The target was a histidine phosphatase family protein from Ferrovibrio sp.

Target sequence: MAIFVTLIAHAPTAATRTAAFPADEAVLIGAKAIAASLSLPASLGQPLSAAPEARTRETAKALSGSVVIDPALRDCDYGRWAGKSLTSLQLDEPAALAEWRHEFHAKPHGGESFADVQNRIIGWLDALTAFRGQVCAVTHPPVMRAALVYVLGAPPAAFWRIEIGTLGMVRLSHDGKSWKLQELRAVH

Starting minibinder: MPSRRQRRFRREAYRILSEIREDSDNSEAAERFERILRSGNFTPAERNVIRYFAIEILSQKKR

Predicted starting complex, target first:
Amino acid sequence: MAIFVTLIAHAPTAATRTAAFPADEAVLIGAKAIAASLSLPASLGQPLSAAPEARTRETAKALSGSVVIDPALRDCDYGRWAGKSLTSLQLDEPAALAEWRHEFHAKPHGGESFADVQNRIIGWLDALTAFRGQVCAVTHPPVMRAALVYVLGAPPAAFWRIEIGTLGMVRLSHDGKSWKLQELRAVH
Amino acid sequence: MPSRRQRRFRREAYRILSEIREDSDNSEAAERFERILRSGNFTPAERNVIRYFAIEILSQKKR
Repeated sequence: MAIFVTLIAHAPTAATRTAAFPADEAVLIGAKAIAASLSLPASLGQPLSAAPEARTRETAKALSGSVVIDPALRDCDYGRWAGKSLTSLQLDEPAALAEWRHEFHAKPHGGESFADVQNRIIGWLDALTAFRGQVCAVTHPPVMRAALVYVLGAPPAAFWRIEIGTLGMVRLSHDGKSWKLQELRAVH
Repeated sequence: MPSRRQRRFRREAYRILSEIREDSDNSEAAERFERILRSGNFTPAERNVIRYFAIEILSQKKR
């Protein structure tokens, strides 16, 4: 018997449209549009896990009447970069931005590295292997990318070769021996 | 292959969740459940996963 895990990236926000580091922005589309985009089976909606941010809670609430918050699913903490655009950081902190680019362990902003994010999501995935059935969670692209790097046994550099957009979906399974990537799906 | 910790976690999680299936759905049972979780040797991620499945069980009891 296996555990099946569906990870869904939150719906679009102002930050995703402007290439900014998120703060706590709301989603830009309503519940009906979110639900129509995903077409989830009813079996995946009870309960639905969500990261604590407004964008993930709002996305999850559009998909299920029963939502459980799990801090392990939270976005990367971008420290002092929260709410700032890449353009502004290139002007204000070019050396720090250069240090951060393609560096899995770097956290010049004072928050979390992507390695820190990966350690948390590994803990969540490892705990799930004790169980069977279906889990669906609304989270963030960096969390999903870090999870995929782990599941595939890939080197850290693979993190930058994985693209997950808003409302993107990843399905994973664990058969008692190993994790498998079952599906990676974009919304057109 | 599951580690020693993973096997212990599975055993303890199963025990806690079977108690939720048998217990009353009231505030006293909820407090007892949370006390057991806090006192157990669990990581924060492990506790929250157990909470997730506890809620799943309780939603099934209401059907």

All structures and binding outcomes here were predicted by computer, not measured.

## Round 1: Positions 6, 9 and 45

The binder received Gln6Phe, Phe9Tyr and Ala45Glu. In helix 1, Phe9 rested against target Ala127, Ala130 and Phe131, while Gln6 grazed target Asp126 and Thr129. Ala45, in helix 3, brushed target Gly123 and Trp124.

The predicted loss was large. No reliable bound structure emerged, and the three mutations' effects could not be separated.

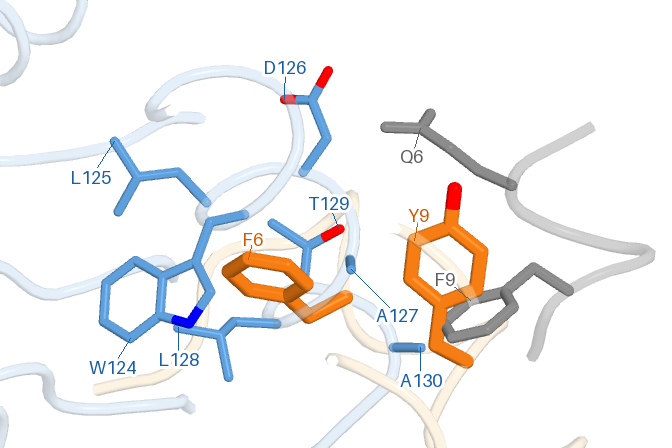
Phe9Tyr and Gln6Phe overlaid on the earlier pose near target Asp126, Ala127 and Ala130, with old side chains gray, new ones orange and target residues blue. Each close-up shows one of several predicted models, with close polar atoms joined by dashes; a bond that most other predictions lack is treated as absent in the text.

## Round 2: Three aromatic substitutions

Phe9Tyr was combined with Tyr52Phe and Ser59Trp in helix 3. Tyr52 hydrogen-bonded to the backbone of target Pro47 and lay against Pro47, Ser49 and Val135. Ser59 had no stable target contact.

This variant scored far below the starting design and could not be placed reliably. Phe9Tyr, common to both losses, became a suspect.

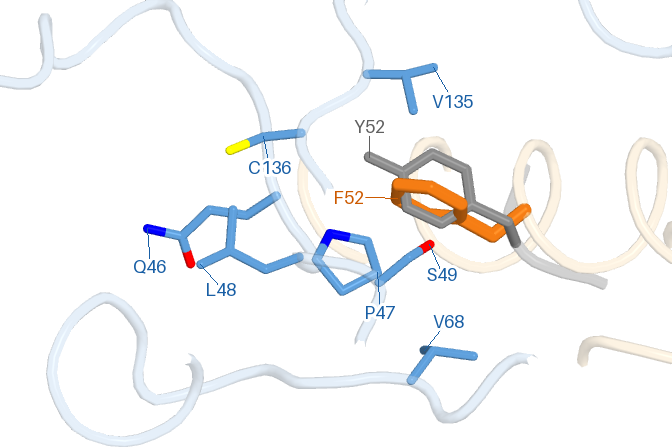
Tyr52Phe beside target Pro47, Ser49 and Val135.

## Round 3: Positions 14, 56 and 59

The mutations were Tyr14His in helix 1, and Glu56Val and Ser59Trp in helix 3. Of the old residues, only Glu56 steadily touched the target, at Pro47.

The predicted effect was positive, and this became the working design. His14 hydrogen-bonded to the backbone of target Ala130 and met Phe131. Trp59 covered target Gln46, Pro47 and Ser66, while Val56 only skimmed that loop. The new hydrogen bond and ring packing probably outweighed contacts lost by binder Ala13, Asn48 and Tyr52, though no single mutation could be credited.

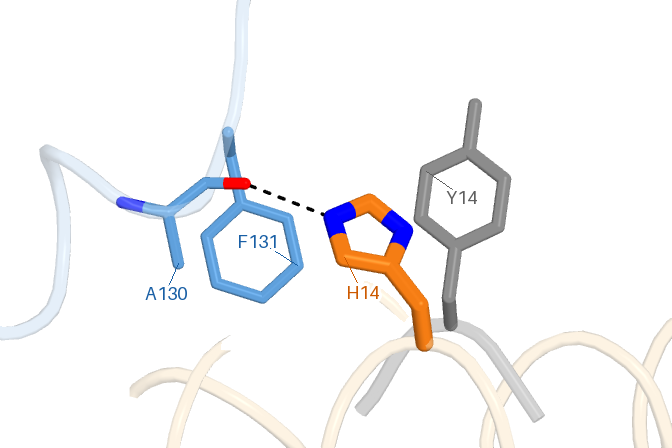
Tyr14His with target Ala130 and Phe131.

## Round 4: Positions 6, 46 and 55

Next came Gln6Lys, Glu46Ala and Ile55Met. Gln6 lightly touched target Asp126 and Thr129. In helix 3, Glu46 grazed target Ala127, and Ile55 sat against target Pro47 and Val68.

The variant was predicted to bind worse. Lys6 formed a salt bridge with target Asp126, but Met55 kept only Val68, and binder Phe9 lost target Phe131. An exposed charge pair may have been poor compensation for the altered packing.

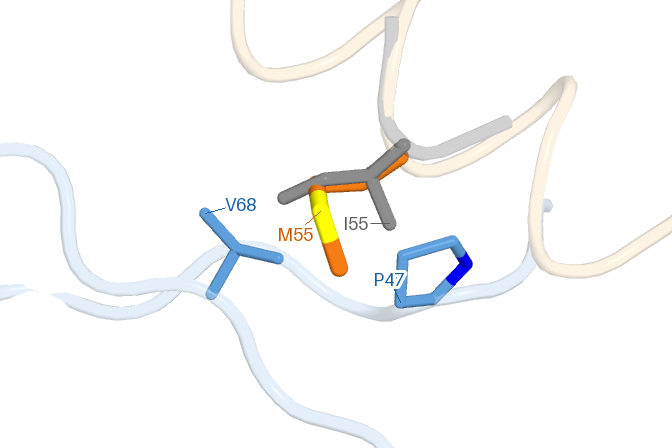
Ile55Met near target Pro47 and Val68.

## Round 5: Larger side chains on helix 3

Ala45Leu, Val49Leu and Tyr52Trp each added bulk. Ala45 had brushed target Gly123 and Trp124, Val49 had nestled against target Ala127, Leu128 and Phe131, and Tyr52 had engaged target Pro47.

A large predicted loss followed. All three new residues reached more of the target, but Trp52 hydrogen-bonded to Ser49 instead of the Pro47 backbone, and binder His14, Ile55 and Trp59 lost contacts. The bulk may have unsettled the neighbouring fit.

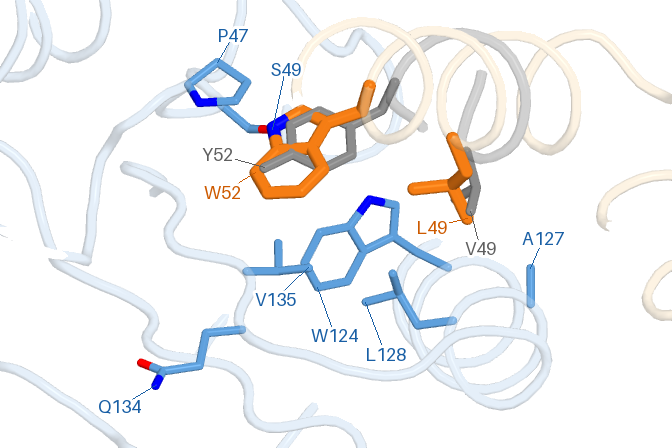
Tyr52Trp and Val49Leu among target Pro47, Ser49, Trp124 and Leu128.

## Round 6: Positions 2, 9 and 52

Pro2Leu changed a loop residue that grazed target Gly176. Phe9Leu and Tyr52Thr removed the rings lying against target Phe131 and Pro47, respectively.

The set was predicted to be strongly deleterious, and the binder shifted to a different pose. Leu9 lost steady contact, Leu2 met target Ala130, and Thr52 hydrogen-bonded to target Asp70. One or both rings had probably helped set the original orientation.

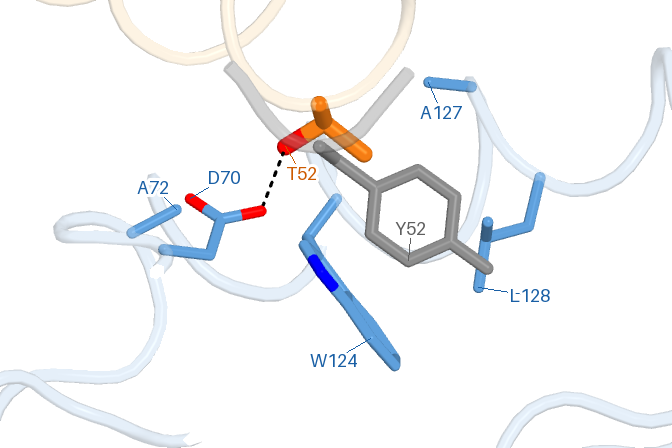
Tyr52Thr near target Asp70, Trp124 and Ala127, with the old binder overlaid on the new pose.

## Round 7: Positions 9 and 45

Phe9Tyr and Ala45Glu returned as a pair. Both old residues faced one target helix, Phe9 at Ala127 and Ala130, and Ala45 loosely at Gly123 and Trp124.

The pair scored far below the working design, with no dependable pose. Gln6Phe was therefore not needed for such a loss.

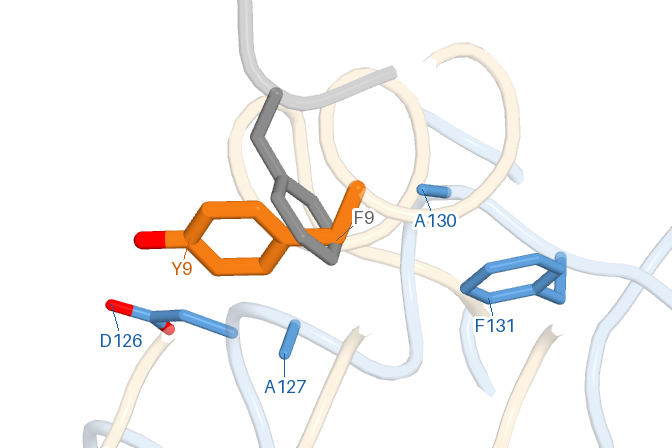
Phe9Tyr overlaid on the earlier pose beside target Ala127, Ala130 and Phe131.

## Round 8: Positions 9, 10 and 55

Here Phe9Tyr accompanied Arg10Met and Ile55Leu. Arg10, in helix 1, touched target Ala130 and sat near the like-charged Arg132. Ile55 contacted target Pro47 and Val68.

The predicted effect was strongly negative, and the binder's placement was uncertain. Any relief of charge repulsion failed to rescue the combination.

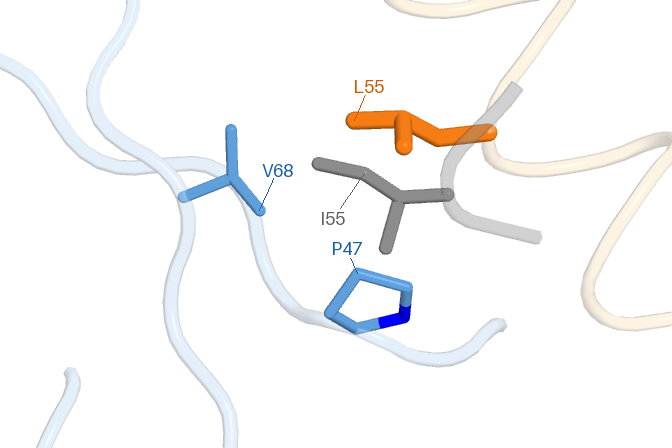
Ile55Leu overlaid on the earlier pose near target Pro47 and Val68.

## Round 9: Polar residues at 52 and 55

Tyr52His and Ile55Lys replaced two residues resting on target Pro47.

The variant was predicted to bind much worse. Both still touched Pro47, but His52 hydrogen-bonded to target Ser49 instead, and binder Trp59 lost target Pro47 and Ser66. A smaller polar ring and a charge probably suited this largely nonpolar patch poorly.

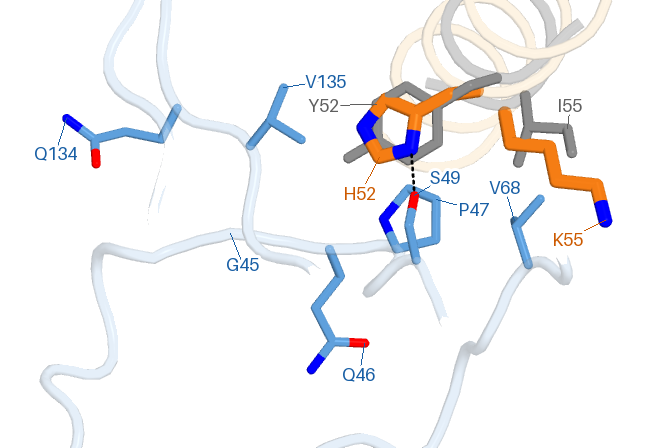
Tyr52His and Ile55Lys with target Pro47, Ser49, Val68 and Val135.

## Round 10: Positions 45 and 55

Ala45Glu was paired with Ile55Ala. Ala45 had only skimmed target Gly123 and Trp124, whereas Ile55 had leaned on target Pro47 and Val68.

This brought a predicted gain, and both mutations entered the working design. Glu45 lay against target Arg120 and Gly123, while Ala55 kept only faint contact. Binder Val49 gained target Trp124, and Tyr52 gained target Val68 and Val135. Trimming position 55 may have let the helix settle, and glutamate may have suited the nearby arginine. Ala45Glu now seemed an unlikely cause of the earlier losses.

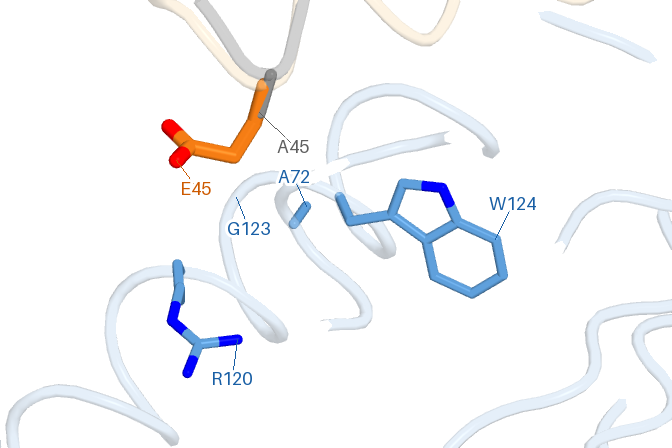
Ala45Glu beside target Ala72, Arg120, Gly123 and Trp124.

## Round 11: Positions 48, 52 and 63

This round introduced Asn48Ser, Tyr52Phe and Arg63Gln. Asn48, in helix 3, grazed target Asp70 and Pro71, Tyr52 held its hydrogen bond to target Pro47, and terminal Arg63 had no steady partner.

The set was predicted to be neutral and was not kept. Ser48 hydrogen-bonded to target Asp70. Phe52 lost the backbone bond but retained the ring's packing and added target Leu48. The ring seemed more important than its hydroxyl, although Ser48 could have compensated.

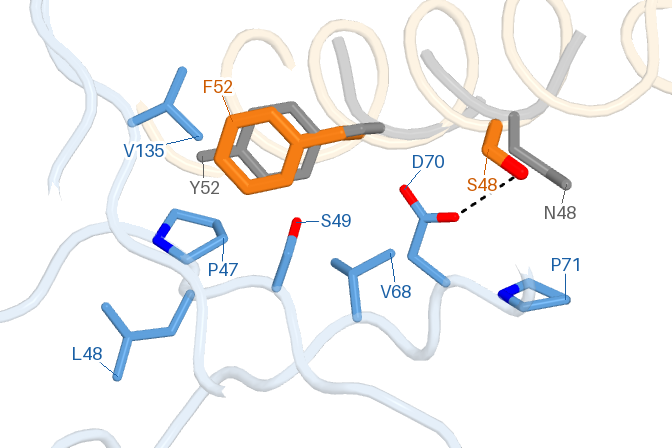
Tyr52Phe and Asn48Ser with target Pro47, Leu48, Asp70 and Val135.

## Round 12: Positions 10, 52 and 53

Arg10Asn, Tyr52His and Phe53Tyr were made together. Arg10 touched target Ala130, Tyr52 covered the patch around target Pro47, and Phe53 met target Leu128 and Phe131.

The result scored far below the working design. Asn10 and Tyr53 preserved their predecessors' packing, but His52 was left with just a hydrogen bond to target Ser49. As in round 9, binder Trp59 lost target Pro47, suggesting that histidine contributed to both losses.

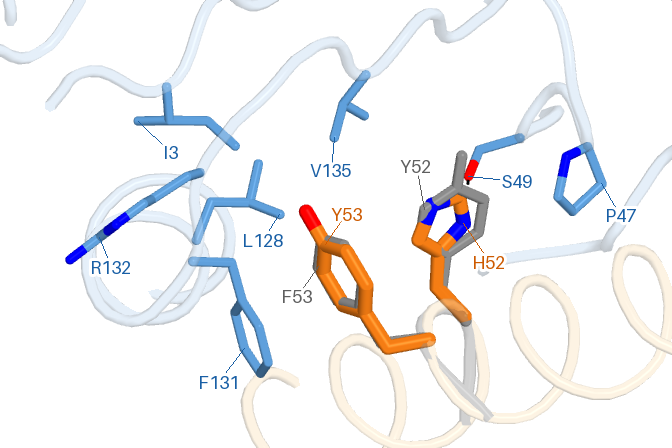
Tyr52His and Phe53Tyr near target Pro47, Ser49, Leu128 and Phe131.

## Round 13: Exchanging hydroxyls

Phe9Tyr added a hydroxyl to the ring facing target Ala127, Ala130 and Phe131, while Tyr52Phe removed the one bonded to target Pro47.

The predicted loss was large, with no trustworthy bound structure. Since Tyr52Phe had been tolerated in round 11, Phe9Tyr was the likelier cause.

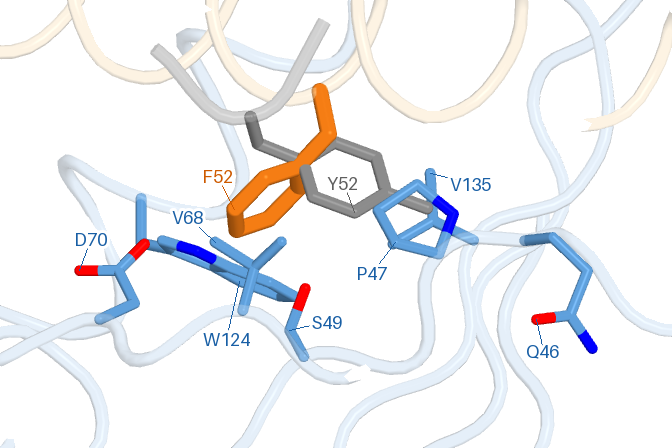
Tyr52Phe among target Pro47, Ser49, Val68 and Val135.

## Round 14: Positions 9 and 26

Phe9Tyr, at the same target patch, was joined by Asn26Asp, in a loop position without steady target contact.

The pair was predicted to be highly deleterious. Like every Tyr9 variant, it lacked a reliable pose. Phe9Tyr was never tested alone, but burying its hydroxyl against nonpolar side chains plausibly explained the pattern.

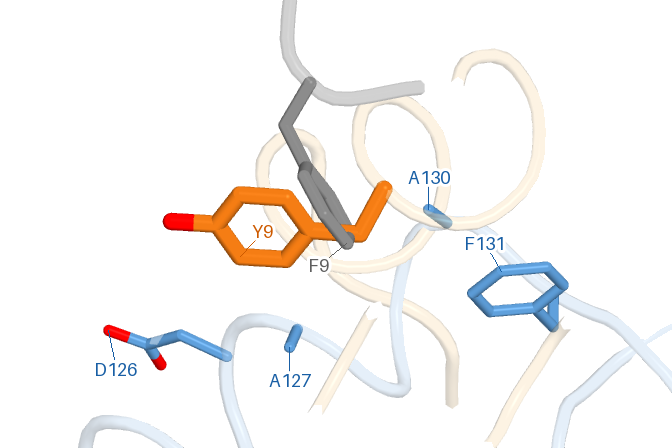
Phe9Tyr overlaid on the earlier pose near target Asp126, Ala127, Ala130 and Phe131.

## Round 15: Positions 23 and 58

Asp23Glu, in a loop, and Leu58Met, in helix 3, altered residues with no lasting target contact.

Predicted binding was essentially unchanged, and the working design stayed. Neither new residue engaged the target, which probably explained the lack of effect.

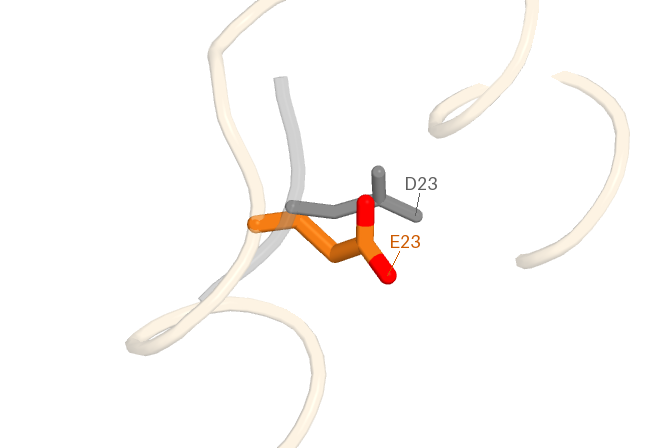
Asp23Glu, with no target residue near enough to draw.

## Round 16: Positions 45, 48 and 60

Glu45Ala, Asn48Ser and Gln60Glu all lay in helix 3. Glu45 contacted target Arg120 and Gly123, Asn48 brushed target Asp70 and Pro71, and Gln60 had no stable partner.

The variant scored about level with the working design and was set aside. Ala45 met target Gly123 and Trp124, Ser48 again bonded to target Asp70, and Glu60 stayed clear. Glu45 thus appeared dispensable, hinting that Ile55Ala had mattered more in round 10, unless the accompanying mutations masked a loss.

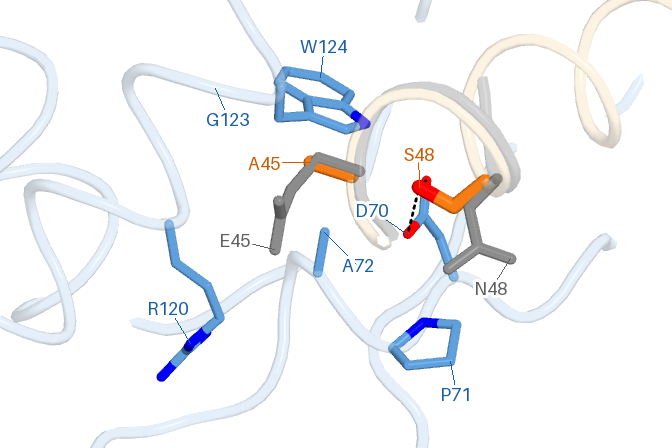
Glu45Ala and Asn48Ser beside target Asp70, Arg120, Gly123 and Trp124.

## The resulting design

The best design came from round 10 and was predicted to bind far better than the start. It carried Tyr14His, Ala45Glu, Ile55Ala, Glu56Val and Ser59Trp.

Final sequence: MPSRRQRRFRREAHRILSEIREDSDNSEAAERFERILRSGNFTPEERNVIRYFAAVILWQKKR

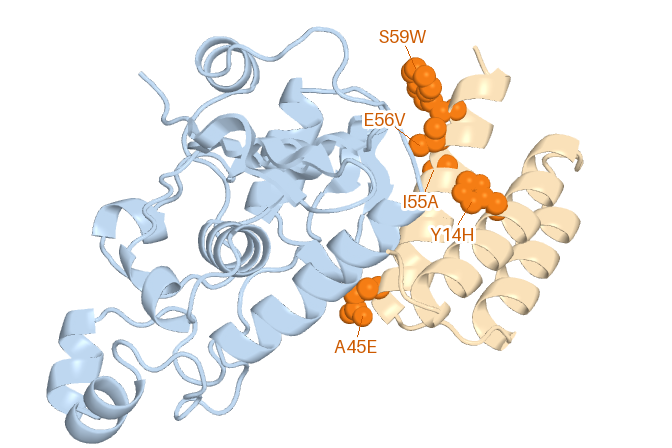
The final complex, with the target pale blue, the binder pale orange and mutated side chains as orange spheres.

The predictions favored covering two largely nonpolar target patches. Around target Ala127, Leu128 and Phe131, the binder used hydrophobic Phe9, Leu17, Val49 and Phe53, with His14 bonding to the target backbone. Around target Pro47, it fared best with tyrosine or phenylalanine at 52, alongside small Ala55, Val56 and broad Trp59, though those three arrived only in combinations. Binder position 45 accepted alanine or glutamate.

The predictions disfavored variants with tyrosine at 9, histidine at 52, both of those rings removed, or bulk added jointly at 45, 49 and 52. Extra contacts and polar bonds did not ensure a predicted gain, and preserving the aromatic fit at both patches appeared to matter more.